User: The target is an exonuclease domain-containing protein from Vibrionaceae, possibly a single domain of it: MWATLDFEASGLSDQSYPIEVGYSLPDGNGESLLINPLTASDVWQHWDDYAENEIHRISRKEIEIKGNQVVEVCQHLNAVLGKFEHVFCDSQWDLFWLGRLYHAAHMRPSFMLTEIGHWLMQENGIERSRFQLALEEQGPIKHRAMEDAKQIRLAITRLVE

The starting design is a 63-residue minibinder: MESYFELLKALAKQYGVSVEDFAEYNGIDVDELEYELDVSGKMQLQEAIFLLYDYVDDVREKR

Predicted complex (target, then binder):
Amino acid sequence: MWATLDFEASGLSDQSYPIEVGYSLPDGNGESLLINPLTASDVWQHWDDYAENEIHRISRKEIEIKGNQVVEVCQHLNAVLGKFEHVFCDSQWDLFWLGRLYHAAHMRPSFMLTEIGHWLMQENGIERSRFQLALEEQGPIKHRAMEDAKQIRLAITRLVE
Amino acid sequence: MESYFELLKALAKQYGVSVEDFAEYNGIDVDELEYELDVSGKMQLQEAIFLLYDYVDDVREKR
């Protein structure tokens, strides 16, 4: 039916790029993948120390060592998410980072990523503030991609199911 | 938060092109593109992003 996706990124700027992607599926399964910026065909140099220290707590050194190749990440996302009619995210920035990721891999996504606030208003007349409240009721944001994608799924489920 | 049009502009800048030239390449007025992304929803942001990449690839092939 539908899945959710979340990114962690080097920061919030027009130079930023994704460093972790995570998803949550209808069956309760999910996964996260660290993304190695050295494997991007683009130059990925931006780094926001505040984001590292206060938000995601992922070091650039860690992802240069443990991160998956950008092509492998995109191949995996296409294989898992390509069968869903909808894949939702909670921020316009996730659409930006999807674009950065797939350009760096020279690939195209086989799925459509849709920002949930836009979709809820357009399809259900549900204001974004209700989604935000439902998300906040899940507790503190973990700032790790799979866990955040699961929280997003739970919040959407409360509003539409 | 930034609008869809503003995010598309940021992405175009990252790849060294202007959103105005991209719009012209695709035969659409840039103000109409902004309206279709941000107001009417007639253009989906992901679709616009990958059309932008087609434009970027064409520009780079021609130098």
């Amino acid at each position: 039916m539908w899945a959710t996706l979340d990114f962690e990124a080097s920061g919030l700027s027009d130079q930023s790029y994704p460093i972790e992607v995570g998803y949550s599926l209808p069956d309760g399964n999910g996964e996260s993948l660290l993304i190695n910026p050295l494997t991007a065909s683009d130059v990925w140099q931006h780094w926001d120390d505040y984001a590292e220290n206060e938000i995601h707590r992922i070091s650039r050194k860690e992802i240069e060592i443990k991160g998956n190749q950008v092509v492998e990440v995109c191949q995996h996302l296409n294989a898992v998410l390509g069968k869903f009619e909808h894949v939702f995210c909670d921020s316009q920035w996730d659409l930006f980072w999807l674009g950065r990721l797939y350009h760096a891999a020279h690939m195209r996504p086989s799925f459509m990523l849709t920002e949930i606030g836009h979709w809820l208003m357009q399809e259900n007349g549900i204001e974004r503030s209700r989604f935000q409240l439902a998300l906040e009721e899940q507790g503190p944001i973990k700032h790790r991609a799979m866990e955040d994608a699961k929280q997003i799924r739970l919040a959407i489920t409360r509003l539409v199911e | 938060m930034e609008s869809y049009f503003e995010l598309l502009k940021a992405l175009a800048k990252q790849y060294g092109v202007s959103v105005e030239d991209f719009a012209e390449y695709n035969g659409i007025d840039v103000d109409e593109l902004e309206y279709e992304l941000d107001v009417s929803g007639k253009m989906q942001l992901q679709e616009a992003i990958f059309l932008l990449y087609d434009y970027v690839d064409d520009v780079r092939e021609k130098r």

Where do they meet?

Expert: Mainly along the target's helical stretch from Gln92 to His103 and the loop and strand from Arg108 to Leu113, with Asp14 and Gln15 at one edge. The binder faces this site with helices 1 and 4 and its N-terminal loop. All structures and effects here are computed predictions, not measurements. Each design is compared with the parent, the best binder so far.

User: True or false: p.Leu45Ile with p.Phe50Leu would favor binding.

Expert: False; predicted binding is about the same, so the parent stays. In helix 4, Ile45 rests on target Leu95 as leucine does. Leu50 loses the phenylalanine's packing on target Tyr102 and only grazes Arg108 and Pro109. New contacts from binder Tyr4 and Leu7 may compensate.

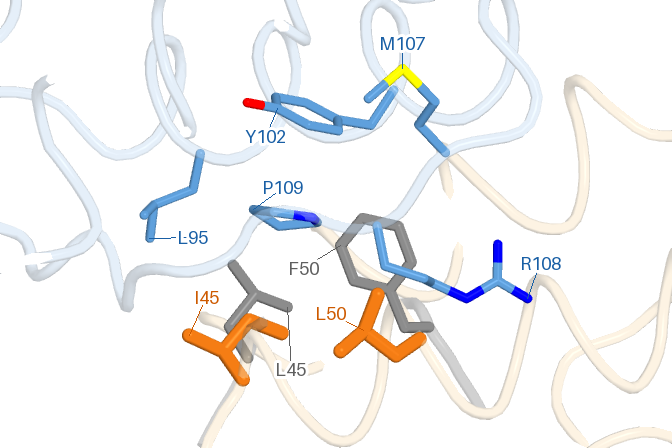
p.Phe50Leu and p.Leu45Ile near target Leu95, Tyr102, Arg108 and Pro109, with old side chains gray, new ones orange and target residues blue. Only one of the repeated predictions is pictured each time, with dashes for its possible hydrogen bonds; only those that persist from model to model count as bonds in the text.

User: After p.Gln14His, does binding go down?

Expert: No, it is predicted to stay about level, and the parent is unchanged. In helix 1, Gln14 hydrogen-bonds to target Gln15 and lies against Arg100. Histidine adds hydrogen bonds to target Arg100 and the Asp14 backbone, yet these bring no clear gain.

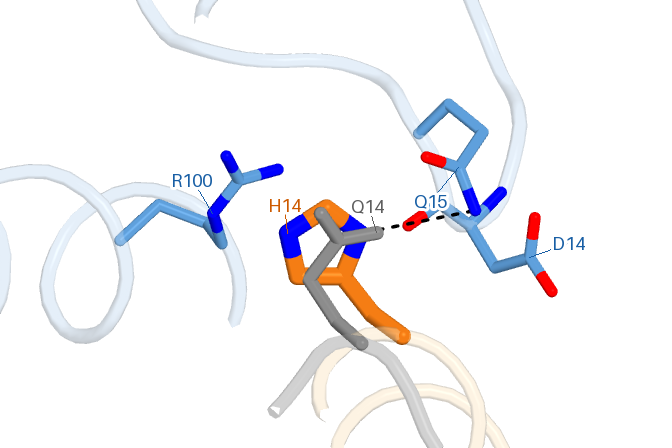
p.Gln14His beside target Asp14, Gln15 and Arg100.

User: Give me a call on p.Tyr4Lys with p.Gln14His: keep, cut, or indifferent?

Expert: Keep; predicted binding improves greatly, making this the parent. Lys4, in helix 1, retains the tyrosine's contact with target Gln92 but leaves Leu95, while His14 bonds to target Gln15 and Arg100. Binder Leu7, Leu45 and Ile49 gain packing on target Trp93, Gln92 and Leu95, respectively. Since His14 alone is neutral, Lys4 seems to make the difference, alone or with it, perhaps because removing the ring lets the helices settle.

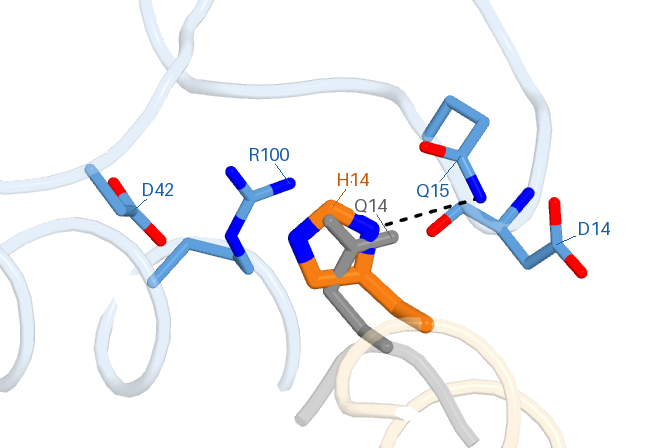
p.Gln14His with target Asp14, Gln15, Asp42 and Arg100.

User: Is p.Leu11Ile with p.Tyr53Phe an upgrade?

Expert: No, a predicted downgrade. In helix 1, Leu11 spans target Phe96 and Arg100, whereas isoleucine reaches only Phe96. In helix 4, Phe53 still covers target Gly99 and His103, but lacks the hydroxyl that bonds to the Gly99 and Arg100 backbone. Either mutation could be responsible.

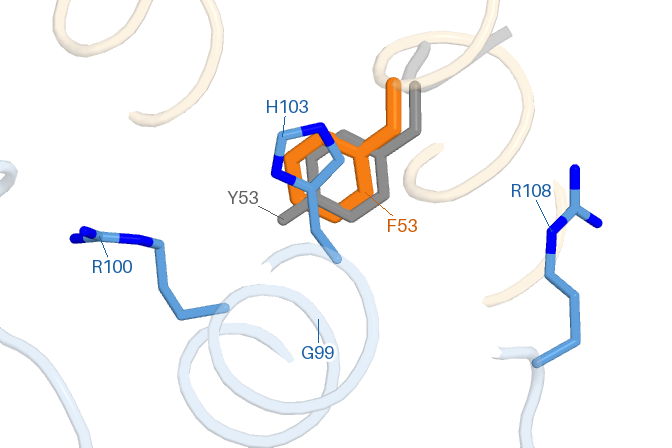
p.Tyr53Phe near target Gly99, Arg100, His103 and Arg108.

User: Rate p.Glu2Asp with p.Asp54Ser as a modification.

Expert: Very harmful to binding, by prediction. In the N-terminal loop, either acid merely brushes target Gln92. In helix 4, serine replaces the salt bridge to target Arg108 with a hydrogen bond. Losing that charge pairing is a plausible cause, though the mutations aren't separated.

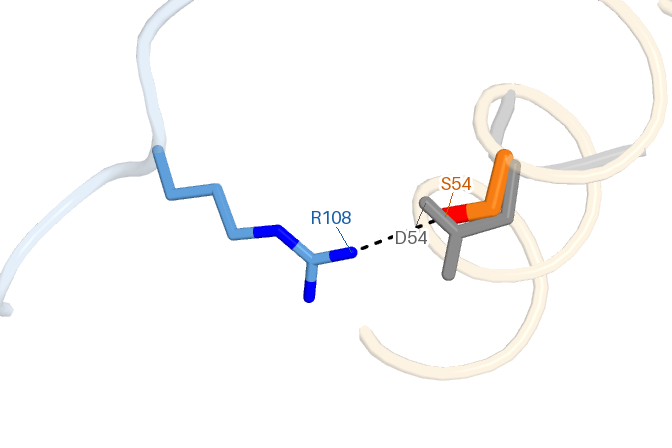
p.Asp54Ser opposite target Arg108.

User: True or false: p.Leu7Asn with p.Leu45Val would favor binding.

Expert: False; it is predicted to strongly disfavor binding. In helix 1, Leu7 lies on target Gln92 and Trp93, while the polar Asn7 meets Phe96 instead. The shorter Val45 holds target Leu95 but loses Gln92. Together they probably thin the nonpolar cover over this helix.

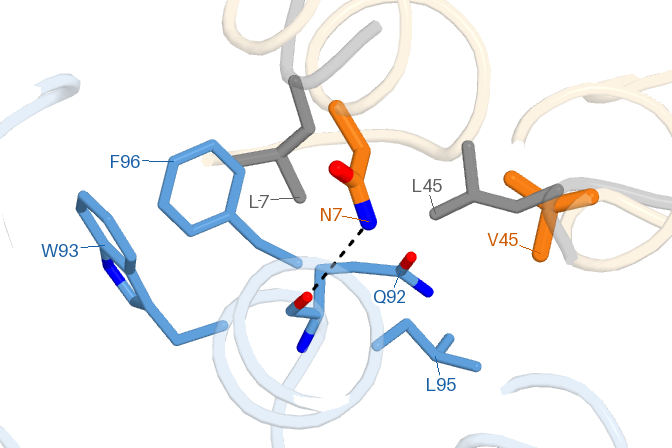
p.Leu7Asn and p.Leu45Val facing target Gln92, Trp93, Leu95 and Phe96.

User: Does binding fall after p.Leu11Val with p.Tyr53Arg?

Expert: Yes, it is predicted to fall steeply. No reliable bound arrangement emerges, so the new contacts are unknown. Valine may be too short to bridge target Phe96 and Arg100, and arginine brings positive charge near target Arg100 and Arg108, but both explanations are guesses.

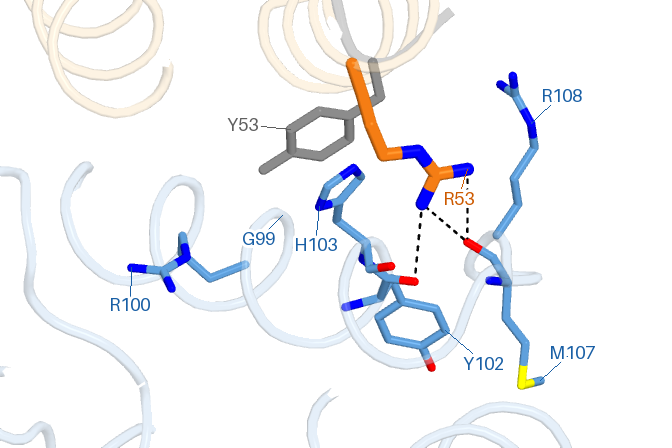
p.Tyr53Arg with target Gly99, Arg100, Tyr102, His103 and Arg108.

User: Keep, cut, or indifferent on p.Leu11Gln?

Expert: Cut; predicted binding worsens. Glutamine still touches target Phe96 and hydrogen-bonds to its backbone, but gives up Arg100. New contacts from binder Glu2 and His14 don't offset this. The lone mutation suggests that leucine's shape and nonpolar surface are worth more here than a hydrogen bond.

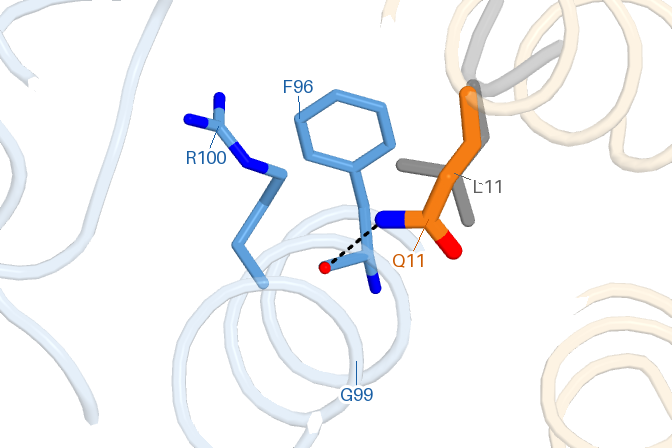
p.Leu11Gln beside target Phe96, Gly99 and Arg100.

User: Is p.Leu7Ile with p.Leu45Lys an upgrade?

Expert: No, a large predicted downgrade, with no trustworthy placement of the binder. In the parent, these leucines cover target Gln92, Trp93 and Leu95. Isoleucine stays nonpolar, whereas lysine would put a charge against Leu95, making it the likelier culprit.

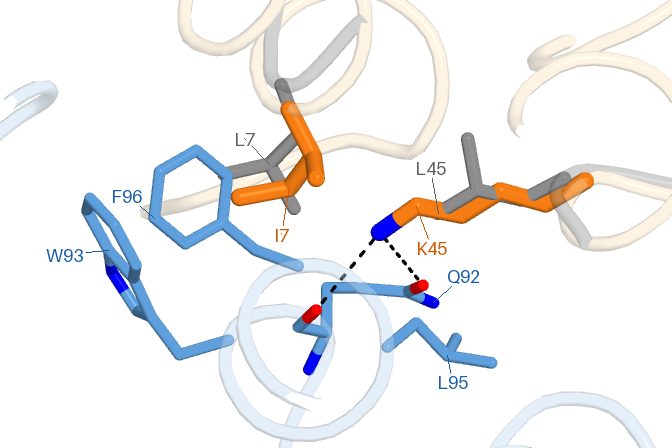
p.Leu7Ile and p.Leu45Lys near target Gln92, Trp93, Leu95 and Phe96.

User: Rate p.Leu7Ile on its own.

Expert: Highly beneficial, by prediction, and it becomes the parent. Ile7 keeps target Gln92 and Trp93 and adds Phe96, so its branching appears to suit this aromatic patch. Binder Ala10 also reaches Phe96, Met1 meets target Arg128, and Lys4 shifts from target Gln92 to His118. This also implicates Lys45 in the previous design's decline.

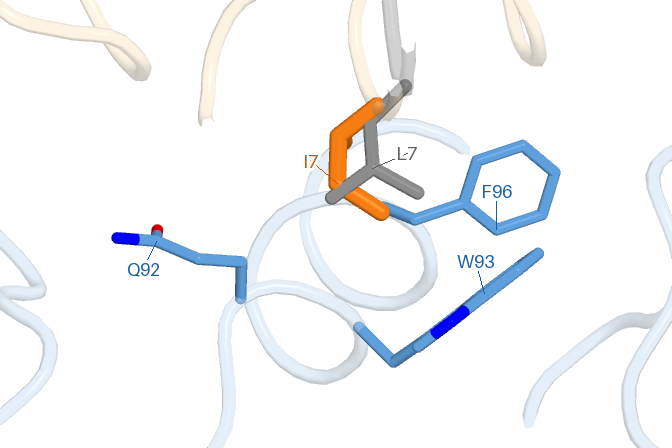
p.Leu7Ile against target Gln92, Trp93 and Phe96.

User: True or false: p.His14Gln with p.Asp54Tyr would favor binding.

Expert: False; predicted binding is far weaker. Gln14 only rests on target Arg100, without the histidine's hydrogen bonds to Asp14, Gln15 and Arg100. Tyr54 hardly reaches target Arg108, so the salt bridge goes, and binder Phe50 loses target Tyr102. The earlier neutral swap at 14 hints that Tyr54 costs more, but the parent has changed since.

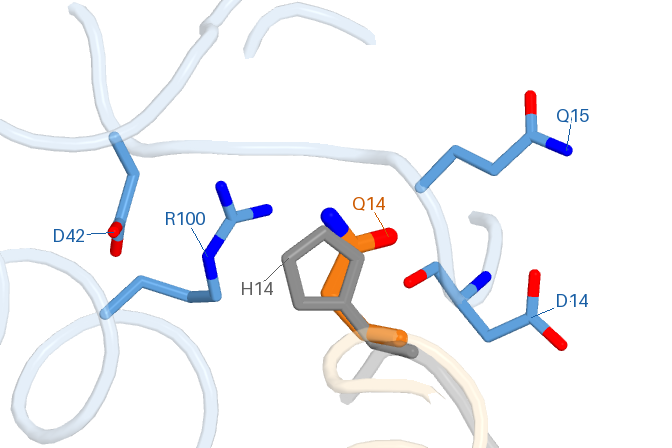
p.His14Gln with target Asp14, Gln15, Asp42 and Arg100.

User: After p.Ile7Trp with p.Tyr53His, does binding go down?

Expert: Yes, sharply in the prediction, which finds no dependable binding geometry. Tryptophan may be too bulky for the space Ile7 fills by target Trp93 and Phe96, and histidine is unlikely to reproduce the tyrosine's contacts around target Gly99. Their shares can't be told apart.

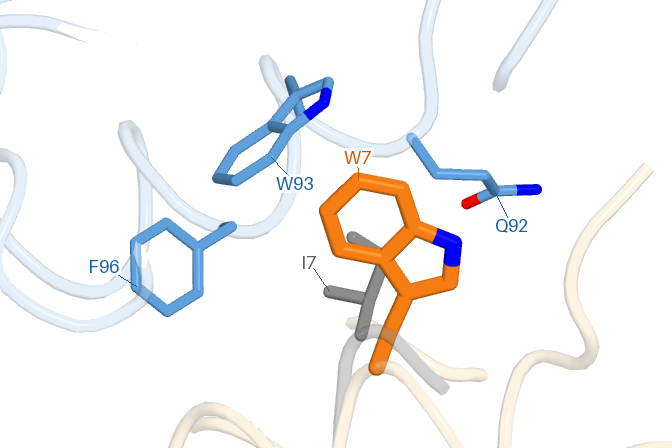
p.Ile7Trp near target Gln92, Trp93 and Phe96.

User: What is your call on p.Leu11His with p.Gln46Asn?

Expert: Cut; predicted binding is much worse, and the complex is too uncertain to read. In helix 4 of the parent, Gln46 lies on target Met112 and hydrogen-bonds to the Phe111 and Leu113 backbone. Asparagine, one carbon shorter, may not reach, while His11 would put a polar ring against target Phe96.

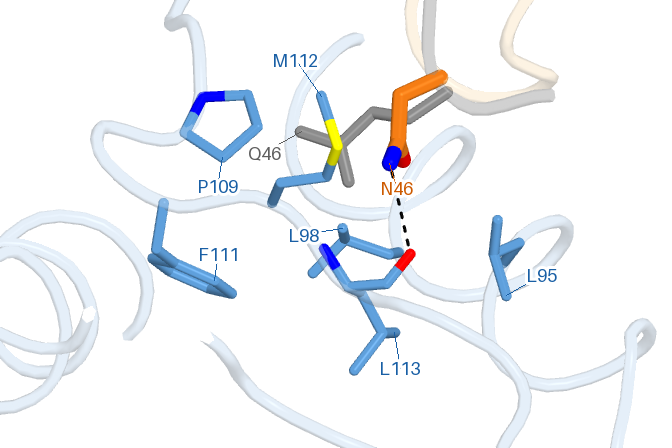
p.Gln46Asn near target Leu95, Leu98, Phe111, Met112 and Leu113.

User: Is p.Leu45Gly with p.Glu47Met an upgrade?

Expert: No, a major predicted downgrade. Glycine removes the side chain covering target Gln92 and Leu95, and may loosen helix 4. Neighboring Glu47 only skims target Met112, and methionine finds no lasting contact. Binder Tyr15 also loses target Arg100. The missing leucine is the more plausible cause.

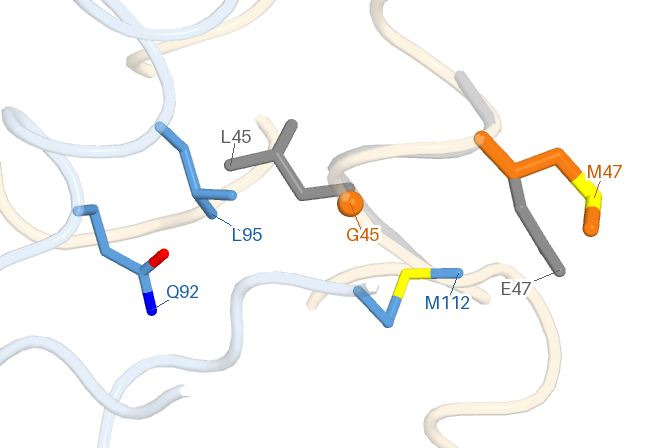
p.Leu45Gly and p.Glu47Met with target Gln92, Leu95 and Met112.

User: Rate p.Ala10Met with p.Asp54Glu.

Expert: Most likely neutral for predicted binding, so the parent stays. In helix 1, Met10 extends the alanine's contact with target Phe96 to Trp93 and Asp14. Glu54 keeps the charge but loses the salt bridge, scarcely touching target Arg108. A gain and a loss may cancel, or both may matter little.

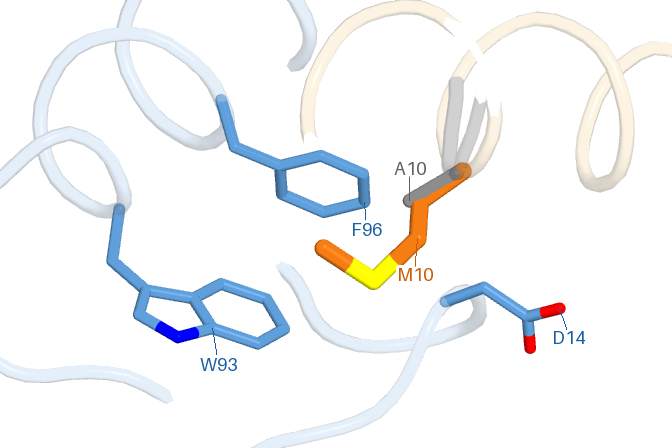
p.Ala10Met beside target Asp14, Trp93 and Phe96.

User: True or false: p.Leu11Met with p.Gln46Thr would favor binding.

Expert: False; it is expected to weaken binding greatly. Met11 keeps target Phe96 but trades Arg100 for Gly99. Thr46 retains target Met112 and the Leu113 backbone bond but misses Phe111, and binder Lys4 leaves target His118. Either altered fit could account for the drop.

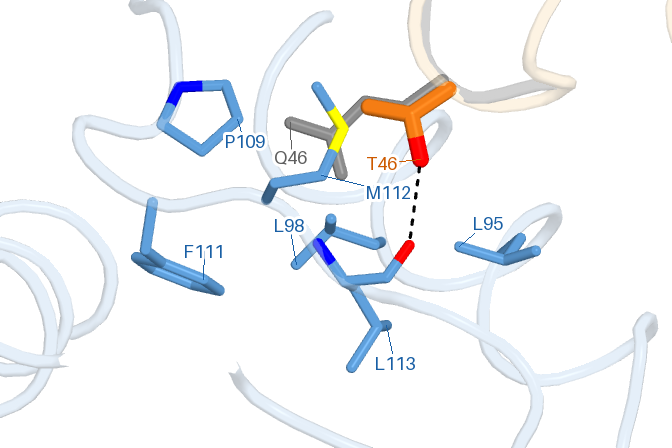
p.Gln46Thr near target Leu95, Leu98, Phe111, Met112 and Leu113.

User: Does binding fall after p.Glu2Pro with p.Tyr53Val?

Expert: No, it is predicted to rise, and this becomes the parent. Pro2 lies on target Trp93 as glutamate does, while binder Met1 gains target Ser91, Gln92 and Glu115, perhaps because proline stiffens the loop. Val53 touches only target His103, so the tyrosine's backbone hydrogen bonds are dispensable here. Binder Lys4 and Tyr15 also lose contacts with target His118 and Arg100. Neither mutation can take sole credit.

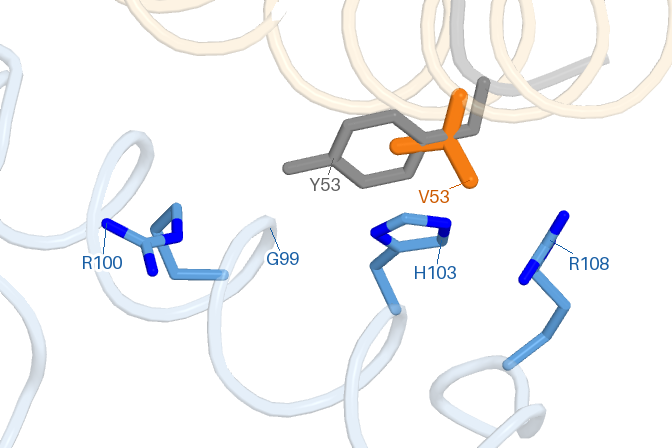
p.Tyr53Val near target Gly99, Arg100, His103 and Arg108.

User: Which design is best overall?

Expert: That one, carrying p.Glu2Pro, p.Tyr4Lys, p.Leu7Ile, p.Gln14His and p.Tyr53Val. Its interface is modelled with confidence, and it is predicted to bind far better than the start: MPSKFEILKALAKHYGVSVEDFAEYNGIDVDELEYELDVSGKMQLQEAIFLLVDYVDDVREKR

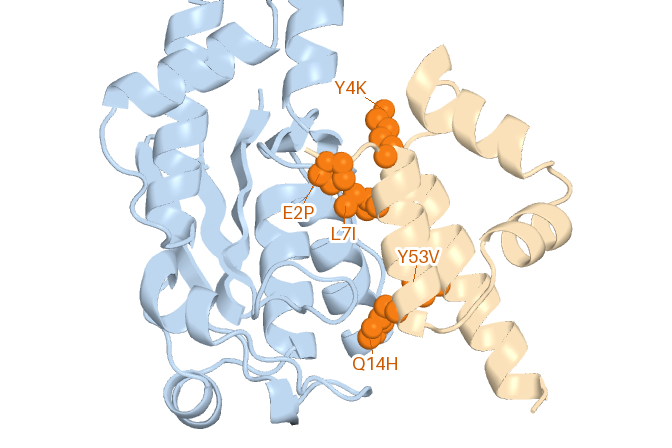
The final complex, with the target pale blue, the binder pale orange and side chains differing from the start as orange spheres.

User: What does this target want from a binder?

Expert: The predictions favor well-fitted nonpolar side chains along the target's helix: binder Ile7 on Gln92, Trp93 and Phe96, Leu11 across Phe96 and Arg100, and Leu45 and Ile49 on Leu95. Binder Phe50 covers target Tyr102 and Pro109, though a design with Leu50 and Ile45 holds level.

Around that core, they favor binder Gln46 reaching the target's Phe111 and Leu113 backbone, Asp54 pairing with target Arg108, and His14 bonding near target Gln15, although histidine alone brings no gain. Lysine is preferred to tyrosine at binder position 4, and Pro2 with Val53 is favored as a pair.

They argue against glutamine at binder position 11 and lysine at 45. With less certainty, because the mutations come in pairs, they also disfavor other replacements of Leu11, polar or bulky residues at 7, small ones at 45, shorter ones at 46, arginine or histidine at 53, and loss of the negative charge at 54.